Designing a minibinder against a Gemella methyltransferase

Our target is methylated-DNA--protein-cysteine methyltransferase from Gemella.

Target sequence: MYYCTYKSKIGLLYLISDGESLIGCYLEGQKYFPNNIDNYYLNEELSILAKSKDWLEKYFNGENPSIDEIPLNYIGTEFRKKVWEVLKDISYGELVTYKHIAEKIAKAKGLETMSAQAVGGAVGHNPLLIFIPCHRVIGVDGSLTGYAAGLENKRFLLNLESDNNHY

Starting binder: VDFLDVSKFSEEELREIFADMFGKELSDEEYKKAVEMQEKNYKRYKGVSDEEFLKEYLEEGEDYSDEEPFFVYDESKGDFVLKRLSQ

In silico complex, binder last:
Amino acid sequence: MYYCTYKSKIGLLYLISDGESLIGCYLEGQKYFPNNIDNYYLNEELSILAKSKDWLEKYFNGENPSIDEIPLNYIGTEFRKKVWEVLKDISYGELVTYKHIAEKIAKAKGLETMSAQAVGGAVGHNPLLIFIPCHRVIGVDGSLTGYAAGLENKRFLLNLESDNNHY
Amino acid sequence: VDFLDVSKFSEEELREIFADMFGKELSDEEYKKAVEMQEKNYKRYKGVSDEEFLKEYLEEGEDYSDEEPFFVYDESKGDFVLKRLSQ
Repeated sequence: MYYCTYKSKIGLLYLISDGESLIGCYLEGQKYFPNNIDNYYLNEELSILAKSKDWLEKYFNGENPSIDEIPLNYIGTEFRKKVWEVLKDISYGELVTYKHIAEKIAKAKGLETMSAQAVGGAVGHNPLLIFIPCHRVIGVDGSLTGYAAGLENKRFLLNLESDNNHY
Repeated sequence: VDFLDVSKFSEEELREIFADMFGKELSDEEYKKAVEMQEKNYKRYKGVSDEEFLKEYLEEGEDYSDEEPFFVYDESKGDFVLKRLSQ
């Protein structure tokens, strides 16, 4: 496992790769920050990590870089991976509800209904902060509810994606 | 509140989901009870609003805690119960 860091407007981001794909993006001090990152090899020159830093630079400059430029590899249960894949499709500047995500999961798994609470757990365990846009998921009442990197940072990212500082 | 169709998830997935839902890793006994609770309630309450669901579970004068965890293990009853604030 390889890593590098990126100094962003929301703080220090850790980028993690298996050598070919991006497998992690975490804010220093966030909920669920990996506790074994000291065992990874710092490599600022690794192609996937350099590419991911360039992607973040564009994103934080208010651009909408394509996630398809970055090969992603999910590490998790099949349920969590399915939730994260649904999150990936939420468009820049768009908001969806946990219920909407749960409905998509129900359809994909052949279920009549799906627990939004269970989906919320998977959303909160997103290993690819920003690249997988869990900050775009809100409560049905419009509340921000939670974010592994904290509500102030969620608010920042939502405002960055919008010309309206509503959040 | 939507319950899970547990037949569509592995035990690994269910334990992970329940850890998030209940705020702790479940013992094997607690896990079996959680699975039974989900199986019992899945078809009974699908499409039922949270307000409507809580109407069936709360007695007059009862209230429940906010969002997390929604159910808690009650050692005196040996089962999962709705988290309550009532006296």

Every structure and binding change here is a computational prediction, not an experimental observation.

Step 1. We begin with binder Asp5 to Ser, Glu13 to Asp and Met21 to Asp. Asp5 grazes target Leu111. In helix 1, Glu13 rests on target Thr77 and Phe79 and hydrogen-bonds to the Glu78 and Phe79 backbone, while Met21 covers target Gln117 and Ala118. Against the starting design, predicted binding is far weaker. No reliable pose emerges, perhaps because Asp13 falls short and Asp21 puts charge into a nonpolar contact.

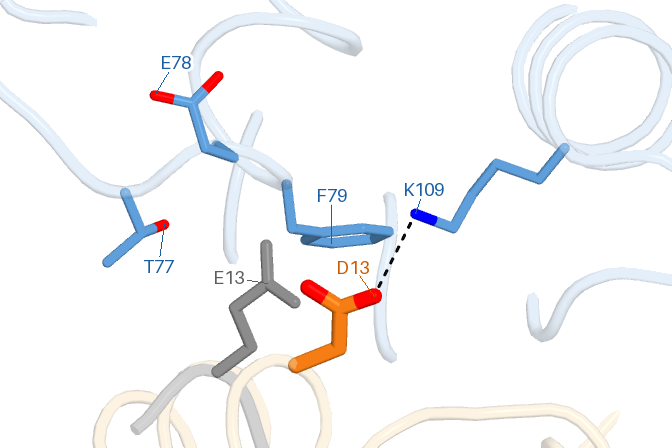
Glu13 to Asp, with the old side chain gray, the new one orange, and target Thr77, Glu78, Phe79 and Lys109 blue. Each close-up shows one of several predicted models, with close polar atoms joined by dashes; the text counts only contacts that most of the models share.

Step 2. Val6 to Leu changes a binder loop residue with no lasting target contact. If tested, it should come out behind the working design, still our starting sequence. The variant cannot be placed with confidence, and the contacts don't explain why.

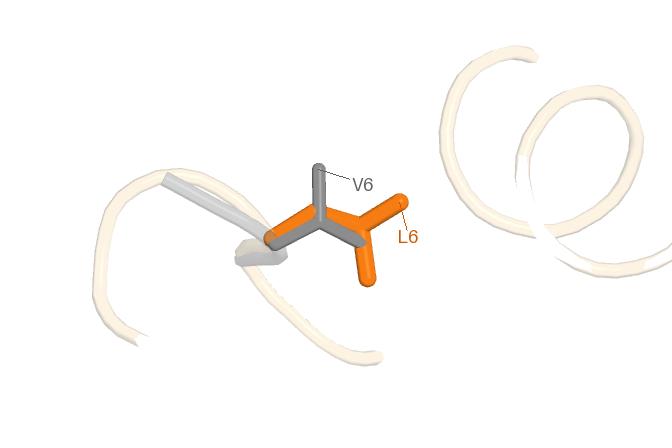
Val6 to Leu, with no target residue near enough to draw.

Step 3. Asp66 to Gly alters another binder loop position without a steady partner. It likely makes a tighter binder, and becomes our working design. Gly66 brushes target Asp141, and the backbone of binder Phe71 gains a hydrogen bond to target Gln117. Less negative charge near Asp141 may help, as may glycine's flexibility.

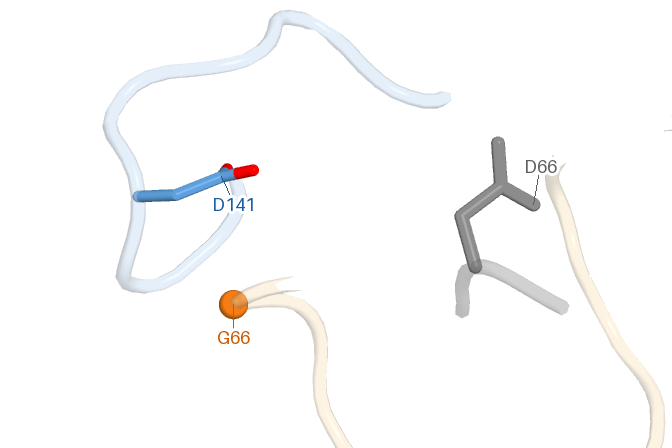
Asp66 to Gly near target Asp141, with the old binder laid onto the new pose.

Step 4. Next come Phe3 to Pro, Glu67 to Phe and Phe70 to Ala, all in binder loops. Phe3 skims target Thr113 and Ser115, Glu67 grazes target Asp141, and Phe70 leans on target Gln117. The set is likely detrimental to binding. Pro3 keeps its light contacts, Phe67 finds no partner, and Ala70 scarcely reaches Gln117. Binder Asp2 leaves Thr113, and the Phe71 hydrogen bond disappears, possibly because the neighboring ring helps position it.

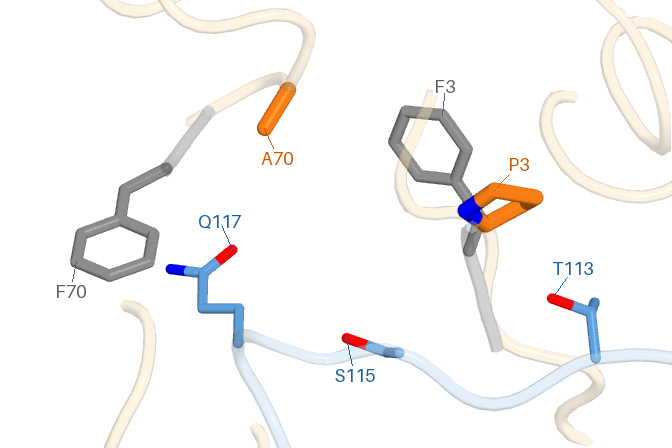
Phe3 to Pro and Phe70 to Ala, with target Thr113, Ser115 and Gln117.

Step 5. Now take binder Asp2 to Val, Leu4 to Asp and Met21 to Leu. Asp2 sits on target Thr113, and Leu4 on target Met114 and Ser115. Met21 meets target Ala118 and Gln117, its backbone hydrogen-bonding to the latter. This variant is predicted to bind far worse. It has no dependable pose, and burying a charge against Met114 is one plausible cause.

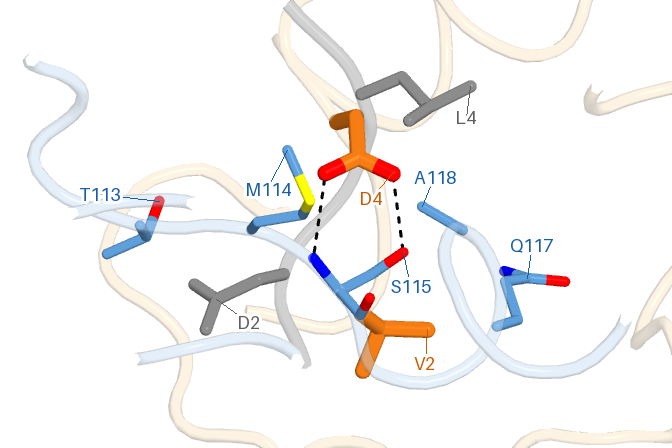
Leu4 to Asp and Asp2 to Val, with target Thr113, Met114 and Ser115.

Step 6. Here we have binder Asp2 to Lys, Phe3 to Tyr and Phe70 to Gln. The first two lie by target Thr113, and Phe70 against target Gln117. Together, the substitutions compromise the computed affinity. Lys2 only skims target Thr113 through Ser115, and Tyr3 grazes Thr113. Gln70 stays on Gln117, and binder Glu68 gains hydrogen bonds to the target backbone at Ala116 and Gln117. Looser packing at position 2 may outweigh those gains.

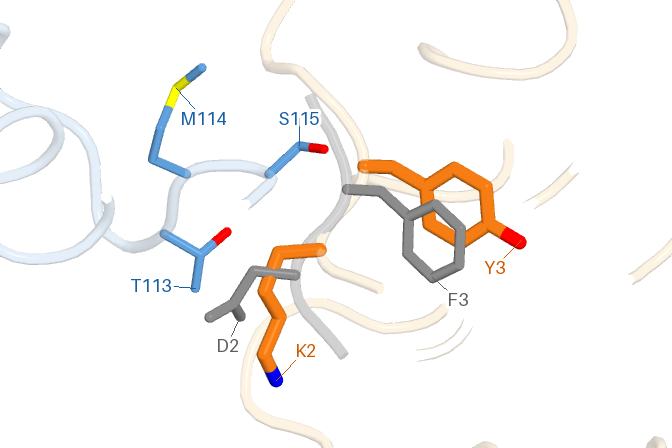
Asp2 to Lys and Phe3 to Tyr, with target Thr113, Met114 and Ser115.

Step 7. Leu4 to Asn comes alone, replacing the binder loop residue that lies against target Met114 and Ser115. It likely makes a far looser binder. No convincing pose remains. Asparagine is near leucine's size but polar, so we can infer that this patch prefers a hydrophobic partner.

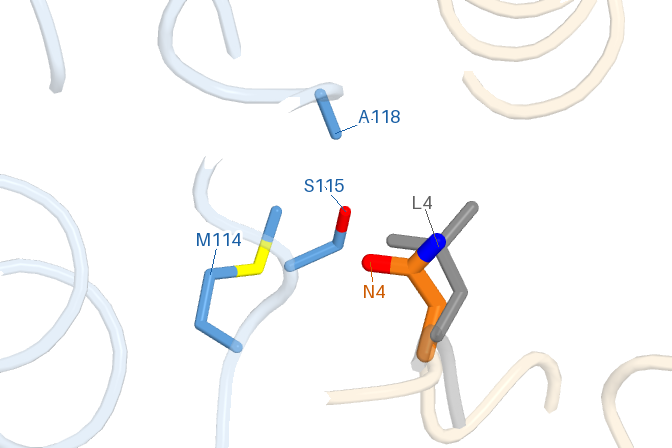
Leu4 to Asn, with target Met114, Ser115 and Ala118.

Step 8. Consider binder Ile17 to Tyr, Met21 to Leu and Phe70 to Ser. Ile17, in helix 1, nestles against target Phe79 and Ala118, and the other two meet target Gln117. The combination is likely very detrimental to binding. The complex cannot be modelled confidently. Tyrosine may crowd Phe79, though branching at position 21 or losing the ring at 70 could also matter.

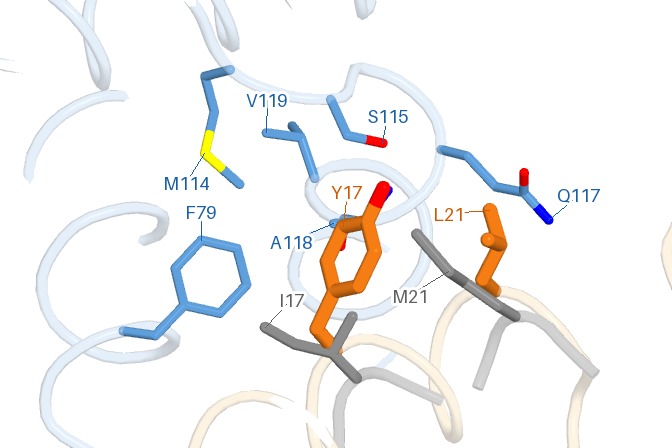
Met21 to Leu and Ile17 to Tyr, laid onto the earlier pose beside target Phe79, Gln117 and Ala118.

Step 9. We turn to binder Leu4 to Ile, Glu30 to Ile and Leu85 to Lys. Leu4 rests on target Met114 and Ser115, while Glu30 in helix 2 and Leu85 in a loop have no steady partners. This variant is predicted to bind better, and all three substitutions carry forward. Ile4 contacts target Met114 and Ala118, and binder Asp20 settles against target His125, although binder Phe9 and Glu13 lose some contacts. Ile30 and Lys85 stay unengaged, so isoleucine's fit at position 4 is a plausible explanation, but an unisolated one.

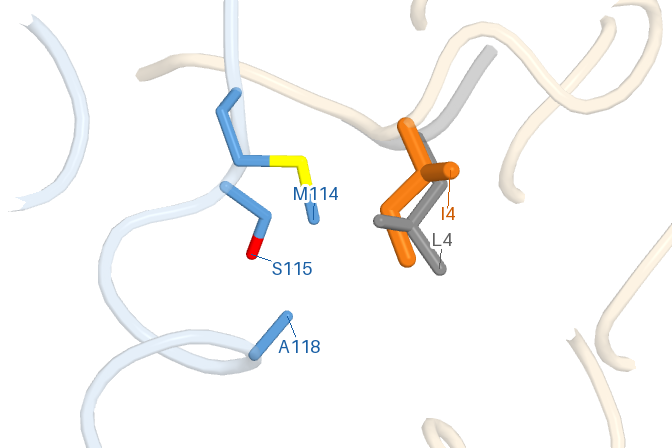
Leu4 to Ile, with target Met114, Ser115 and Ala118.

Step 10. Next are binder Ile4 to Phe, Glu67 to Asp and Glu68 to Gln. Ile4 spans target Met114 and Ala118, Glu67 brushes target Asp141, and Glu68 rests on target Val140, hydrogen-bonding to its backbone. If tested, this should fall far behind the working design. Phe4 trades Ala118 for target Ser115, Gln68 leaves Val140, and Asp67 meets Val140 close to Asp141. Charge repulsion there and an oversized ring are both reasonable suspects.

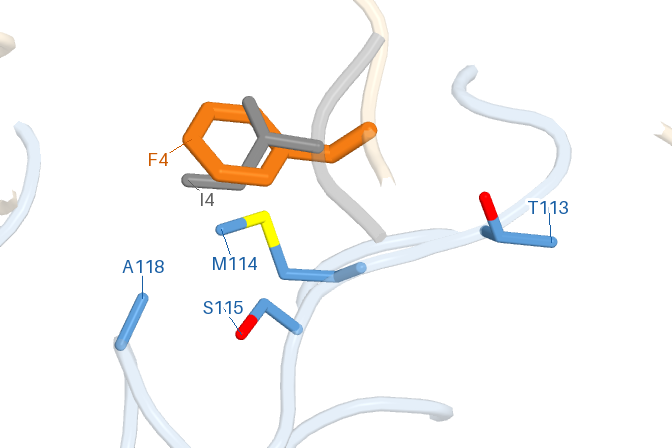
Ile4 to Phe, with target Thr113, Met114, Ser115 and Ala118.

Step 11. Now come binder Asp50 to Leu, Glu67 to Tyr and Glu68 to Leu. Asp50, in helix 3, grazes target Lys99, while the glutamates meet target Asp141 and Val140. The result is likely a much looser binder. None of the new side chains holds a target contact, and binder Ile4 loses target Met114. These positions may need polar groups.

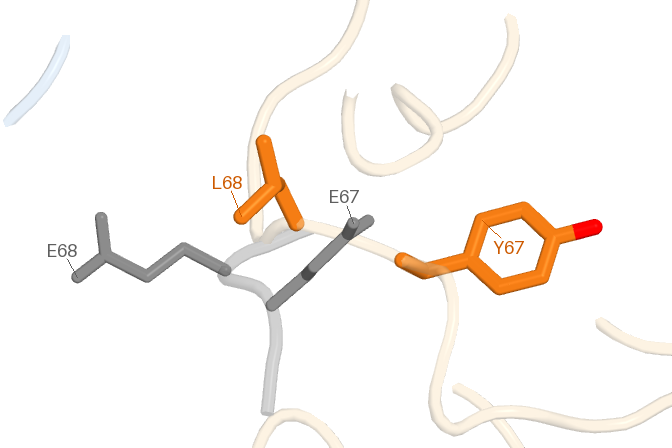
Glu68 to Leu and Glu67 to Tyr, with the old binder laid onto the new pose and no target residue in range.

Step 12. Take binder Glu16 to Leu, Glu68 to Gln and Phe70 to Tyr. Glu16, in helix 1, touches target Thr77, Glu68 holds target Val140, and Phe70 covers target Gln117. The set is likely about neutral for binding, and the working design stays. Leu16 and Tyr70 keep those partners, while Gln68 moves to target Ala116. This suggests that the Val140 hydrogen bond is dispensable.

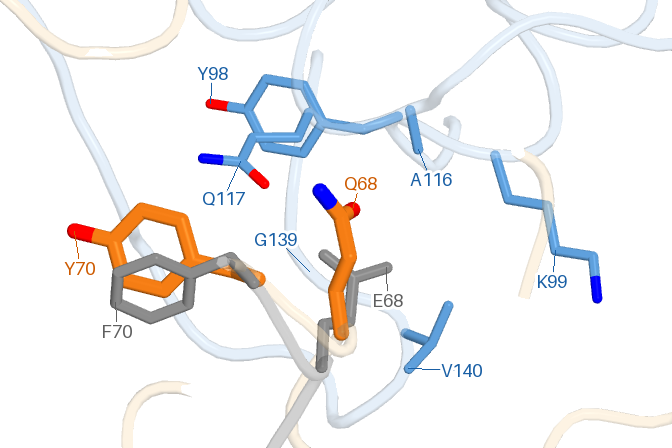
Glu68 to Gln and Phe70 to Tyr, with target Ala116, Gln117 and Val140.

Step 13. In the binder's loops we have Asp2 to Lys, Phe9 to Glu and Gly66 to Asn. Asp2 contacts target Thr113, Phe9 lies on target Lys109 and Leu111, and Gly66 skims target Asp141. The modelled affinity is severely compromised. Lys2 and Asn66 keep their partners. Glu9 forms a salt bridge with Lys109 but gives up Leu111, and binder Ile4 loses target Ala118. A charge pair may be a poor replacement for aromatic packing.

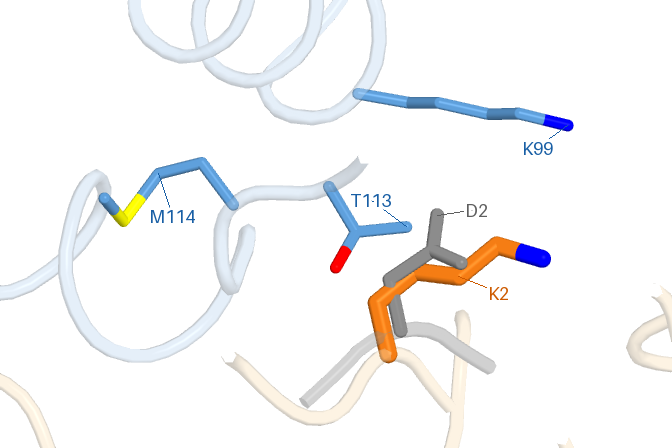
Asp2 to Lys, with target Lys99, Thr113 and Met114.

Step 14. Glu59 to Lys reverses the charge of a binder loop residue lacking any stable target contact. We expect it to bind worse. Lys59 also finds no partner. Binder Phe9 regains target Phe79 and Met114, while binder Ile4 and Asp20 lose packing on target Met114 and His125. The contacts offer no direct explanation.

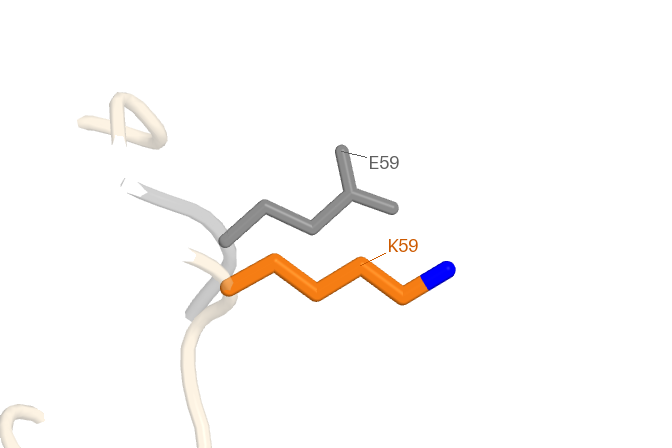
Glu59 to Lys, with the old binder laid onto the new pose and no target residue in range.

Step 15. Next come binder Phe3 to Tyr, Ile17 to Glu and Phe22 to Met. Phe3 skims target Thr113 through Ser115. In helix 1, Ile17 presses on target Phe79 and Phe22 grazes target Gln117. Against the working design, predicted binding is far weaker. No trustworthy pose appears, plausibly because a carboxylate is costly to bury against Phe79.

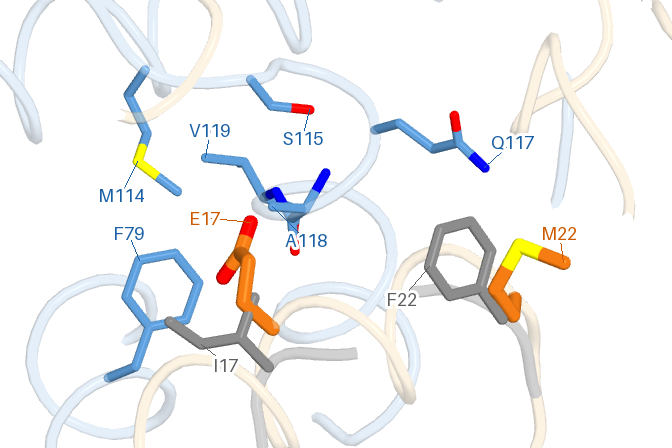
Ile17 to Glu and Phe22 to Met, laid onto the earlier pose beside target Phe79, Gln117 and Ala118.

Step 16. Consider binder Lys8 to Leu, Glu67 to Asp and Phe71 to Tyr. Lys8, in a loop, lies along target Leu111, Glu67 brushes target Asp141, and Phe71, in strand 1, hydrogen-bonds through its backbone to target Gln117. If tested, this should land far behind the working design. Leu8 keeps Leu111, but the pose shifts: Asp67 and Tyr71 disengage, and binder Ile4 loses target Met114 and Ala118. That displacement may explain the drop, though its trigger is unclear.

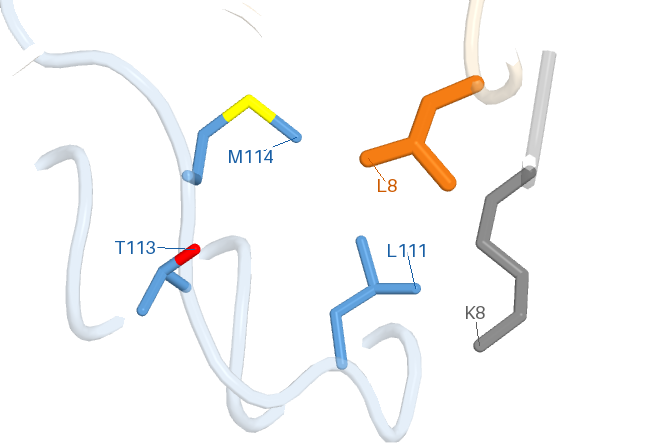
Lys8 to Leu, with target Leu111, Thr113 and Met114.

The best design comes from step 9, carrying Leu4 to Ile, Glu30 to Ile, Asp66 to Gly and Leu85 to Lys. It is predicted to bind far better than the start, with a confidently modelled interface.

Final binder: VDFIDVSKFSEEELREIFADMFGKELSDEIYKKAVEMQEKNYKRYKGVSDEEFLKEYLEEGEDYSGEEPFFVYDESKGDFVLKRKSQ

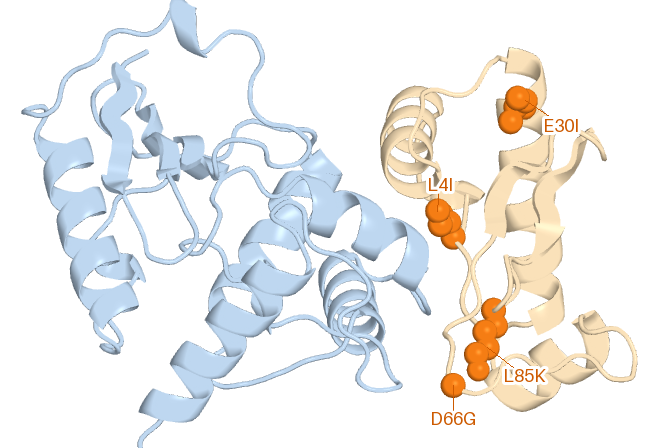
The final complex, with the target pale blue, the binder pale orange and the substituted side chains as orange spheres.

So what does this target want? The predictions favor a branched hydrophobic side chain at binder position 4, against target Met114 and Ala118. They also favor Ile17 on target Phe79, Met21 on target Gln117 and Ala118, Phe9 on target Lys109 and Leu111, and an aromatic ring at 70 on target Gln117, though this evidence comes from combined substitutions. Glycine is favored at 66, alongside a polar residue at 68 and the Phe71 backbone hydrogen bond. Binder Asp20 and Lys46 form modelled salt bridges with target Arg80 and Glu112, but no step varies them.

The predictions disfavor polar or bulky residues at binder position 4 and lysine at 59. Less certainly, they argue against acids at 9, 17 and 21, tyrosine at 17, and large hydrophobic groups at 67 and 68.